Designing a minibinder against an Aliamphritea ester cyclase

A phenylalanine on a surface loop marks the site on this target, an ester cyclase from Aliamphritea. Beside it lie a helix and a patch of mixed aromatic and polar side chains. The binder is a 63-residue miniprotein that meets this surface with its first helix and third strand. All structures here, and all verdicts on whether binding rises, falls or holds, are computed rather than measured.

Target sequence: MFLTKQFNKSATLLTTTAAAMILSTNALALSVEEGGAIVKPFYDFLSNPTDTRQADKARQSFHSDWQSFYDNSGSKNLDQTIETLSGIGQLIPDLNWEIKDIKIAGDTVIVRGEATGTPAGDFFGVAHSGNSFKIMSIDMHTVEDGKVKTSYHIEDWATAMRQLSQAK

Starting binder: MTPSQRLALSILRWIFNPDPKGEPEVTVLPSDDPASDIYEIRWRDPDGRLRVARLELPKRDDR

This is the structural model for those sequences.
């Protein structure tokens, strides 16, 4: 009956609350272990971006129609992404991309990463100097059926350019 | 645009994500390293300013 009656008020409220909490806690979350396992091959490839075997392993993490968003509206598909990263690996032969932390929000794997590298030649107007960068990245990977369907990513390349431009 | 020129533009987009008015121009220039080429990319900002970026890539098979 009503909350103003004390008969089974607590049991009714607990039953309703428990059902809602069960739905809320079990609905959509990946574990950190599951999310990490899905995305790790991509970061292995990022650290070896000219290695075709690493590229092939990384492809297994993604749907064939994956989109990688470099801003809120523009994206690359899987083939374009693999090719672009291979080119970046030629510019930066020692590129390394370390996973620093993984957080889960429902079906989304959030990766905070650290990229380091030493460009091998002229890099966007910064002459080859032997300087290295160390920058943060944030990636958001939304998973469907155990594979990444979409990703949004940002890297602090502005800081990298500043670090590369410093006098030695 | 050749495949290597598209690659250079894709790398520029990754690192700087410029907001060009119109299509950027990509020119291939000789490098001091004979095994490489320099890709010069020119575009205009929305405010009309000319921007230039260069990157050096090993020579590629565009076939």
């Amino acid at each position: 009956m009503f909350l103003t009656k004390q008969f089974n008020k607590s049991a009714t409220l607990l039953t309703t609350t428990a059902a809602a909490m069960i739905l809320s806690t079990n609905a959509l979350a990946l574990s950190v272990e599951e999310g990490g396992a899905i995305v790790k091959p991509f970061y292995d490839f990022l650290s070896n971006p000219t290695d075709t075997r690493q590229a092939d392993k990384a492809r297994q993490s993604f749907h064939s129609d994956w989109q990688s968003f470099y801003d809120n509206s523009g994206s690359k598909n899987l083939d374009q992404t693999i090719e672009t990263l291979s080119g970046i690996g030629q510019l930066i032969p020692d590129l390394n991309w370390e996973i620093k932390d993984i957080k889960i929000a429902g079906d989304t794997v959030i990766v905070r990463g650290e990229a380091t590298g030493t460009p091998a030649g002229d890099f966007f107007g910064v002459a080859h100097s032997g300087n290295s960068f160390k920058i943060m990245s944030i990636d958001m990977h939304t998973v469907e059926d155990g594979k990444v369907k979409t990703s949004y990513h940002i890297e602090d390349w502005a800081t990298a350019m500043r670090q590369l431009s410093q006098a030695k | 645009m050749t495949p290597s020129q598209r690659l250079a533009l894709s790398i520029l987009r990754w690192i700087f994500n410029p907001d060009p008015k119109g299509e950027p121009e990509v020119t291939v220039l000789p490098s001091d390293d004979p095994a490489s080429d320099i890709y010069e990319i020119r575009w205009r900002d929305p405010d009309g300013r000319l921007r230039v970026a260069r990157l050096e890539l090993p020579k590629r098979d565009d076939r």

That phenylalanine is the target's F124. Mutations are always in the binder, and each variant is built on and compared with the running best, initially the starting design.

We begin with E56L. The binder's E56, on the third strand, makes a backbone hydrogen bond with the target's D122. This variant is predicted to bind about as tightly as the running best, which stays in place. The leucine only grazes the target's L91 and D122, and the hydrogen bond is gone, which suggests that this bond is dispensable.

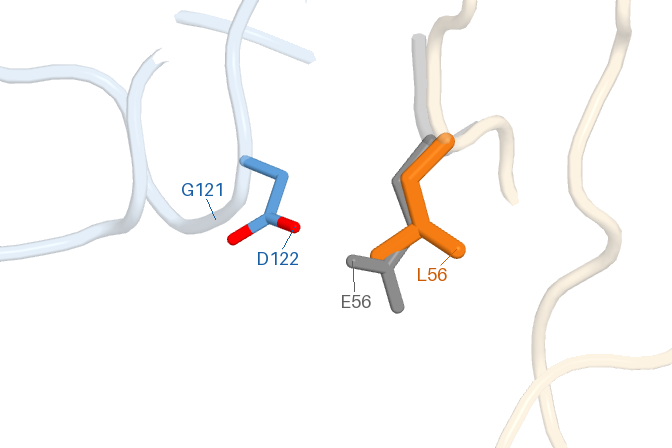
E56L near the target's G121 and D122, with the old side chain gray, the new one orange and target residues blue. These views use one predicted model apiece and draw its polar contacts as dashes; a bond that most other predictions lack is treated as absent in the text.

I11K/F16Y alters two helix residues. I11 rests against the target's G87, I88, L91 and F124, and F16 against its F124 and M161. The pair may render the binder far less potent, by prediction, and is dropped. The variant cannot be placed reliably on the target. A lysine charge among nonpolar side chains is a plausible cause, though the tyrosine's share is unknown.

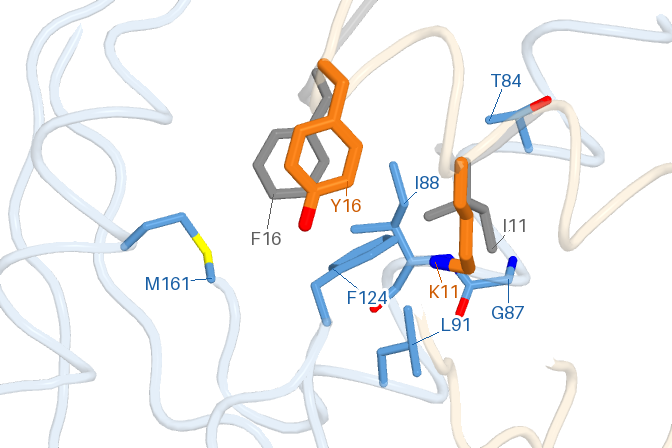
I11K/F16Y laid onto the earlier design's pose, with target residues including I88, L91, F124 and M161.

I11Y/L57W puts aromatic rings in place of the same isoleucine and of L57, a strand residue that leans on the target's L91. The variant is predicted to bind far worse and is set aside. No dependable binding arrangement emerges. Both old residues touch L91, so either ring, or the two together, may crowd that spot.

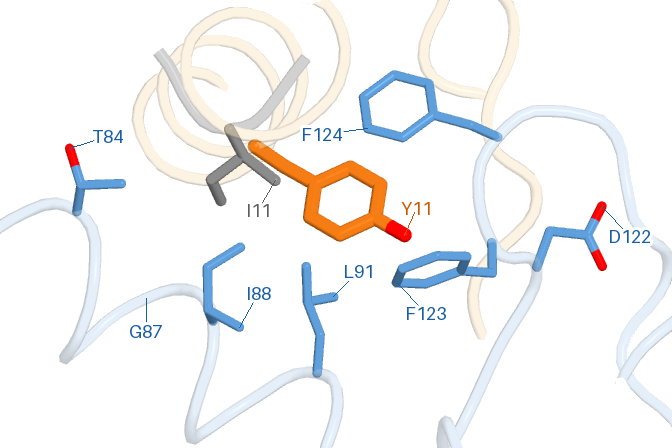
I11Y with target residues including G87, I88, L91 and F124.

In W14Y/L55M, the outgoing helix tryptophan sits among the target's L85, I88, H153, E155 and W157, while the strand leucine touches its L91 and F124. Predicted affinity improves, and this becomes the running best. Both new residues keep those neighbors, and Y14 adds a hydrogen bond to E155, although the backbone bond from the binder's E56 to D122 disappears. Tyrosine plausibly suits a partly polar pocket, offering a ring to the nonpolar walls and a hydroxyl to the acid. The gain cannot be assigned to either mutation alone.

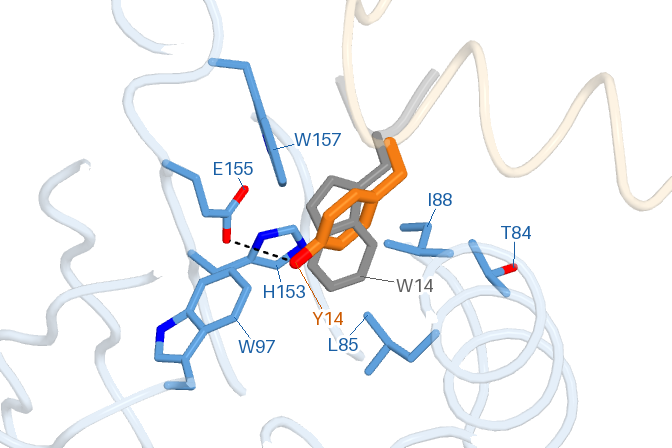
W14Y with target residues including L85, I88, H153, E155 and W157.

R60Y replaces a loop arginine that, in the running best, forms a salt bridge with the target's E83. The R60Y form is expected to grip the target about as tightly, and is not adopted. Tyrosine merely brushes E83, while the binder's E56 meets the target's G121 and hydrogen bonds to D122 again. Either the salt bridge is worth little, as is common at protein surfaces, or the strand contacts make up for it.

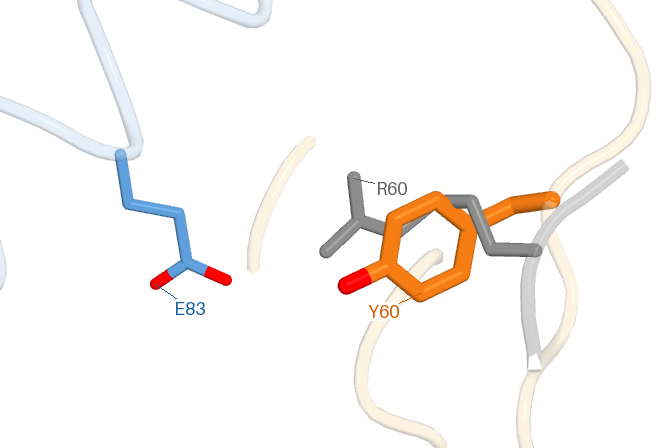
R60Y beside the target's E83.

L57Q makes a polar residue of the leucine that leans on the target's L91. With it applied, predicted binding is roughly maintained, and the running best stands. Glutamine hardly reaches L91, so close nonpolar contact from position 57 appears optional.

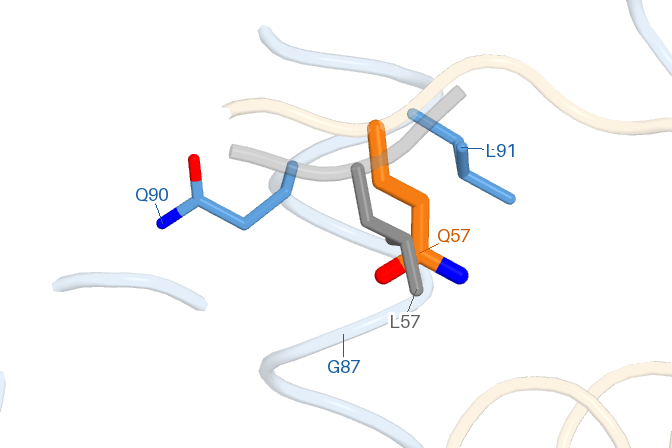
L57Q with the target's G87, Q90 and L91.

I15R/R60Y again replaces the arginine that pairs with the target's E83, along with a helix isoleucine nestled against its F123, F124 and W157. This variant is predicted to bind far less tightly and is discarded. Its position on the target is unresolved. Since R60Y alone is tolerated, I15R is the likely cause, presumably because it forces a long, charged side chain into an aromatic cluster.

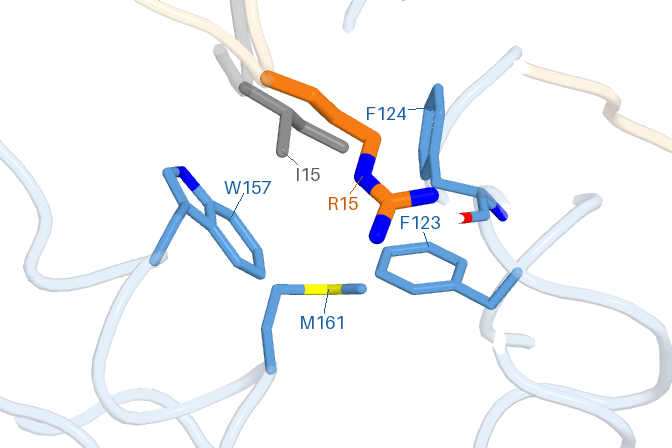
I15R laid onto the earlier design's pose, with the target's F123, F124, W157 and M161.

I11M changes only the isoleucine that now touches the target's G87, I88 and L91. The predictions suggest it renders the binder more potent, and it joins W14Y/L55M in the running best. Methionine keeps the same neighbors. Elsewhere, the binder's I15 reaches the target's I88 and its R54 gains a backbone hydrogen bond with G125, while Y14 loses its bond to E155. A flexible, unbranched, nonpolar side chain may let helix and strand settle more comfortably. The tyrosine's hydrogen bond is apparently not essential.

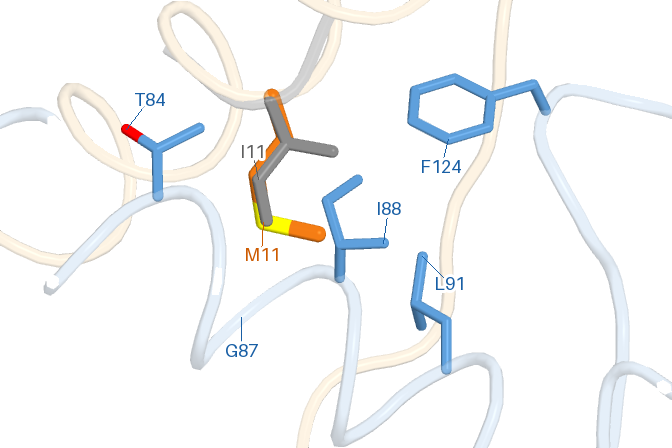
I11M with the target's T84, G87, I88, L91 and F124.

R13A/M55I removes a helix arginine lying against the target's Y70 and swaps the methionine that touches its L91 and F124. The variant is computed to bind far worse and is not kept. No trustworthy complex is obtained. Alanine may leave Y70 uncovered, or isoleucine, which branches close to the backbone, may fit badly, and the two effects cannot be separated.

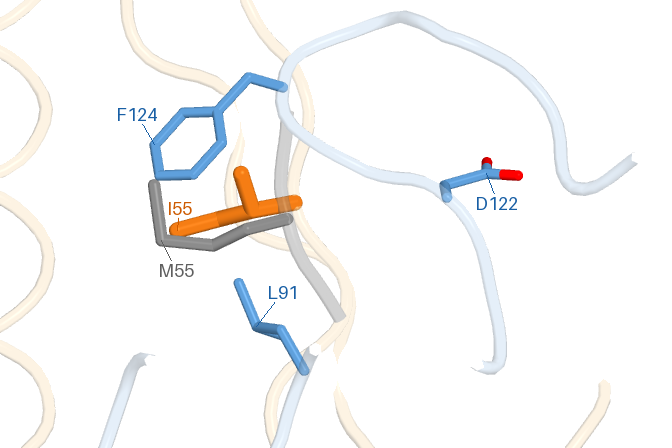
M55I laid onto the earlier design's pose, with the target's L91, D122 and F124.

F16H/P58T replaces the phenylalanine next to the target's F124 and M161, and a strand proline that meets its Q90 in the starting design. Predicted affinity is sharply reduced, so the running best is unchanged. The binder's placement is again uncertain. A polar ring may suit those nonpolar neighbors poorly, or losing proline may loosen the end of the strand.

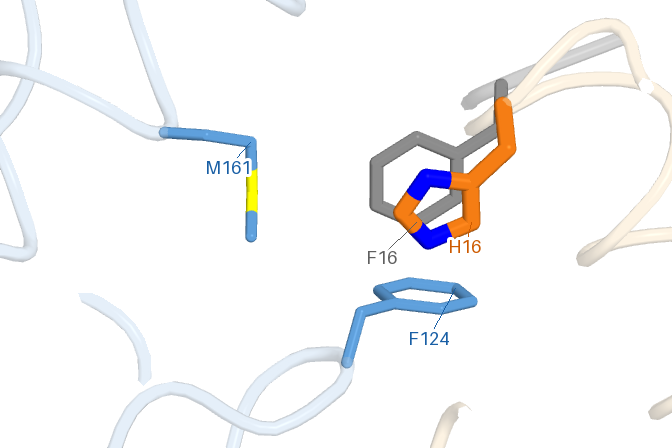
F16H laid onto the earlier design's pose, with the target's F124 and M161.

S10E/M11Q changes adjacent helix residues. S10 hydrogen bonds to the target's T84, and M11 lies across its G87, I88 and L91. This form is predicted to grip far less tightly and is dropped. E10 trades the T84 bond for a salt bridge with the target's K76, and Q11 keeps G87 and I88 but loses L91. The binder's R60 also leaves E83 to hydrogen bond with Q90. The new charge pair seems unable to offset a polar amide on a nonpolar patch, the lost T84 bond, or both.

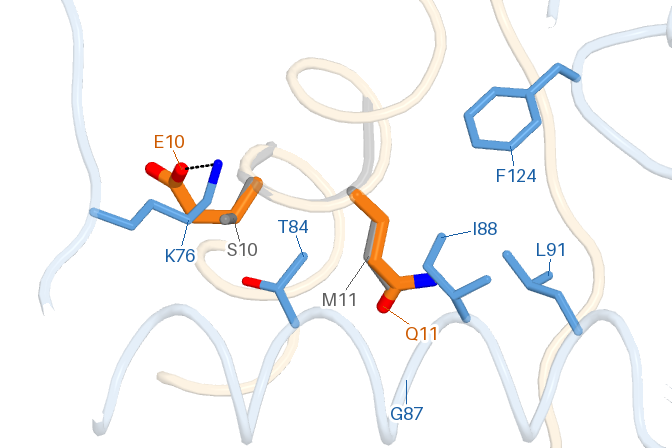
S10E/M11Q with target residues including K76, T84, I88 and L91.

S10Q/E56M replaces the serine bonded to the target's T84 and the glutamate that now only skims its L91 and D122. With both applied, predicted binding is greatly reduced, and neither is retained. Q10 keeps a bond to T84 and reaches K76, M56 just grazes L91, and the binder's Y14 picks up contact with T84. These contacts do not explain the loss.

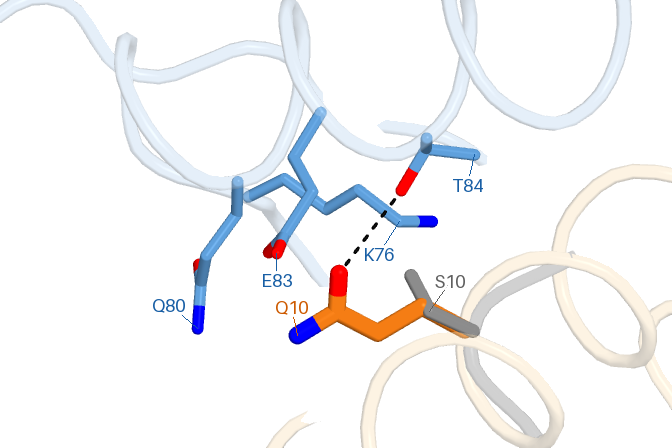
S10Q with the target's K76, Q80, E83 and T84.

In L7I/N17P, the old helix leucine touches the target's E83. The old asparagine, in the loop after the helix, rests on the target's Y70 and hydrogen bonds to D71. This variant is predicted to bind much less tightly and is rejected. I7 still meets E83, but P17 loses D71 and scarcely touches Y70. Although the binder's P18 now contacts Y70 and its M11 reaches T84, R13 leaves Y70 and R54 loses its backbone bonds to F124 and G125. Proline may reshape the loop and shift the binder, but a role for L7I is not excluded.

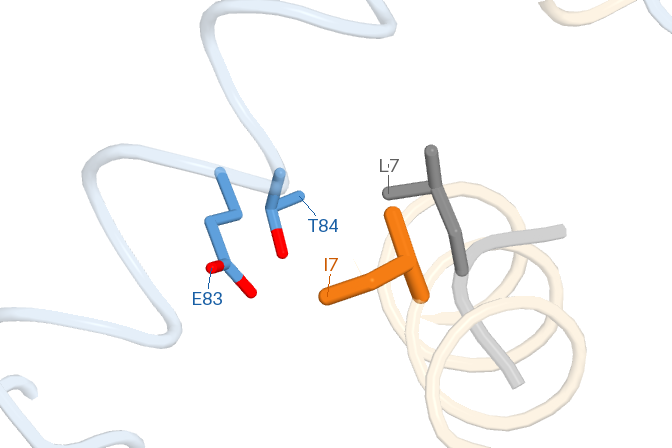
L7I with the target's E83 and T84.

S10T/I15K alters the serine bonded to the target's T84 and the isoleucine seated against its I88, F123, F124 and W157. The pair is expected to render the binder far less potent and is not carried forward. No reliable placement is found. Threonine may contribute, but the parallel with I15R points to a charge in the aromatic cluster.

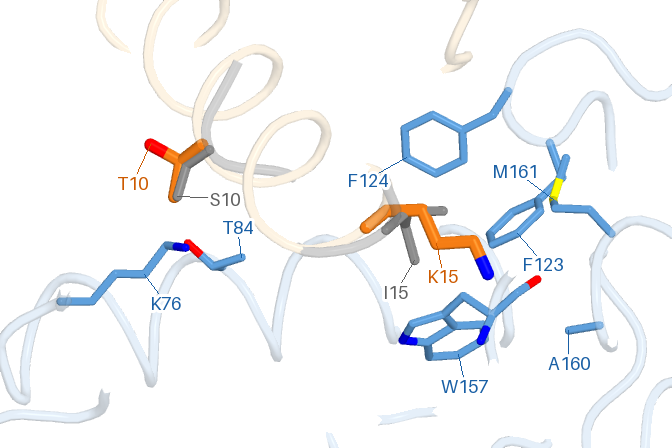
S10T/I15K laid onto the earlier design's pose, with target residues including T84, F123, F124 and W157.

E56I/R60H replaces the glutamate skimming the target's L91 and D122 and the arginine paired with its E83. The variant is modelled as binding far worse, and the running best holds. I56 only brushes L91, and H60 makes no lasting contact. Each position tolerated a different substitution earlier, so the lost contacts do not readily account for so large a drop.

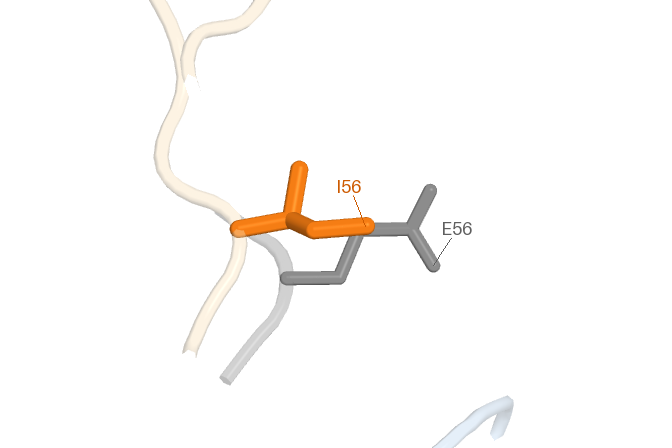
E56I, with no target residue close enough to be drawn.

F16M/L57R changes the phenylalanine against the target's F124 and M161 and the leucine against its L91. Predicted affinity improves, making this the running best. M16 only grazes F124, while R57 keeps contact with L91, probably through its hydrocarbon stem. The binder's M11 now reaches F124, and its E56 meets G121 and regains the backbone bond with D122, though the salt bridge from R60 to E83 is lost. The gain may come from a closer fit along the target's loop, and neither mutation can be credited separately.

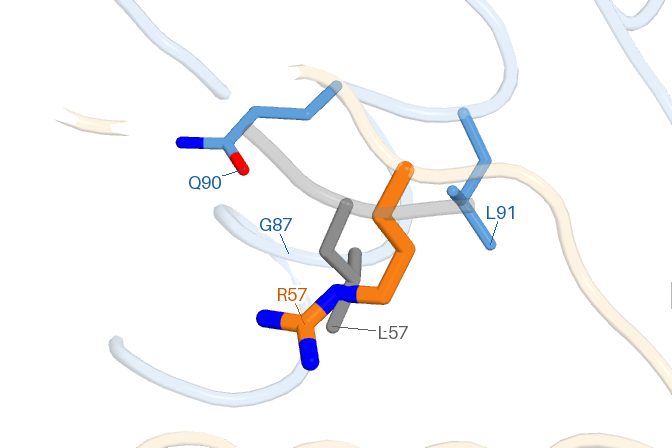
L57R with the target's G87, Q90 and L91.

M55Q exchanges the methionine touching the target's L91 and F124 for a polar residue of similar length. This form is predicted to grip less tightly and is not kept. Q55 has the same neighbors, but the binder's M11 loses contact with F124. An amide is probably a poorer partner than methionine for leucine and phenylalanine, even when it occupies the same place.

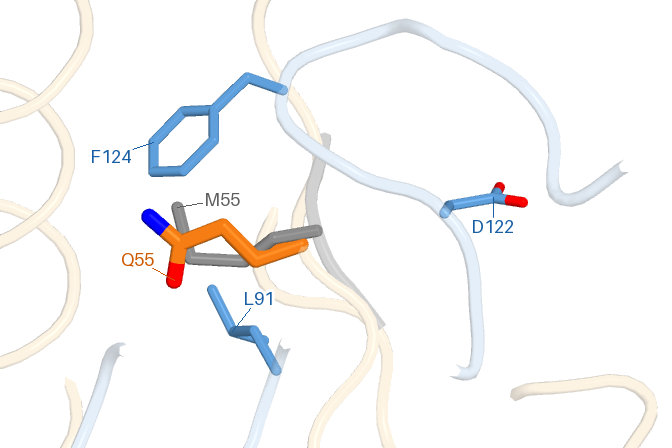
M55Q with the target's L91, D122 and F124.

N17G strips away the side chain that rests on the target's Y70 and bonds to D71. With it applied, predicted binding is greatly reduced, and the running best stands. The variant cannot be positioned with any certainty. Glycine and proline both lack asparagine's amide and both alter backbone flexibility, so N17 may matter as an anchor, for the loop's shape, or both.

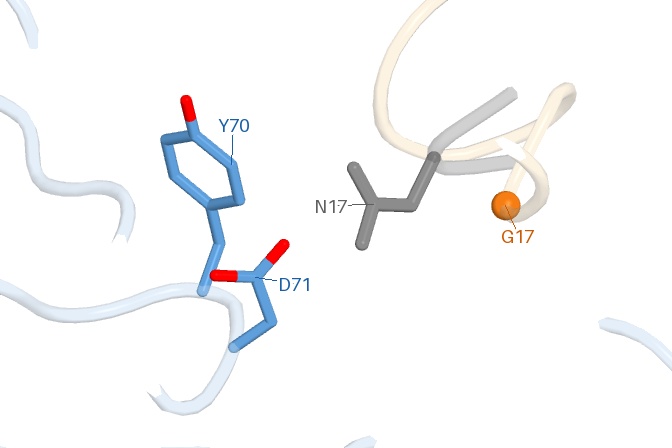
N17G laid onto the earlier design's pose, with the target's Y70 and D71.

The best design overall carries I11M/W14Y/F16M/L55M/L57R. It is predicted to bind far better than the starting design, and its interface is modelled with confidence.

Final binder: MTPSQRLALSMLRYIMNPDPKGEPEVTVLPSDDPASDIYEIRWRDPDGRLRVARMERPKRDDR

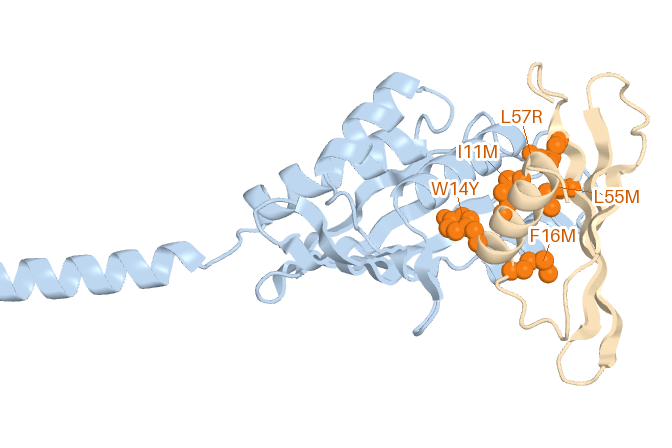
The final complex, with the target pale blue, the binder pale orange and side chains that differ from the start as orange spheres.

The predictions favor a nonpolar core around the target's I88, L91 and F124, supplied by the binder's positions 11, 15 and 55, with L12 and A53 also touching F124. Methionine is favored at 11, isoleucine is worth keeping at 15, and methionine is preferred to glutamine at 55. Tyrosine at 14 suits the pocket by the target's H153, E155 and W157, though its evidence is shared with L55M.

Around that core, the predictions favor keeping the binder's N17 against the target's Y70 and D71 and, less certainly, S10 by T84 and R13 by Y70. The binder's strand lies along the target's loop, with backbone bonds from R54 to F124 and G125 and from E56 to D122. Position 57 accepts polar or charged residues, position 16 need not be aromatic, and the salt bridge from R60 appears expendable.

The predictions argue against charged or polar side chains in the core, a bulky ring at 11, and glycine or proline at 17. Several of these warnings rest on paired mutations, and those are less secure than the lessons from single changes.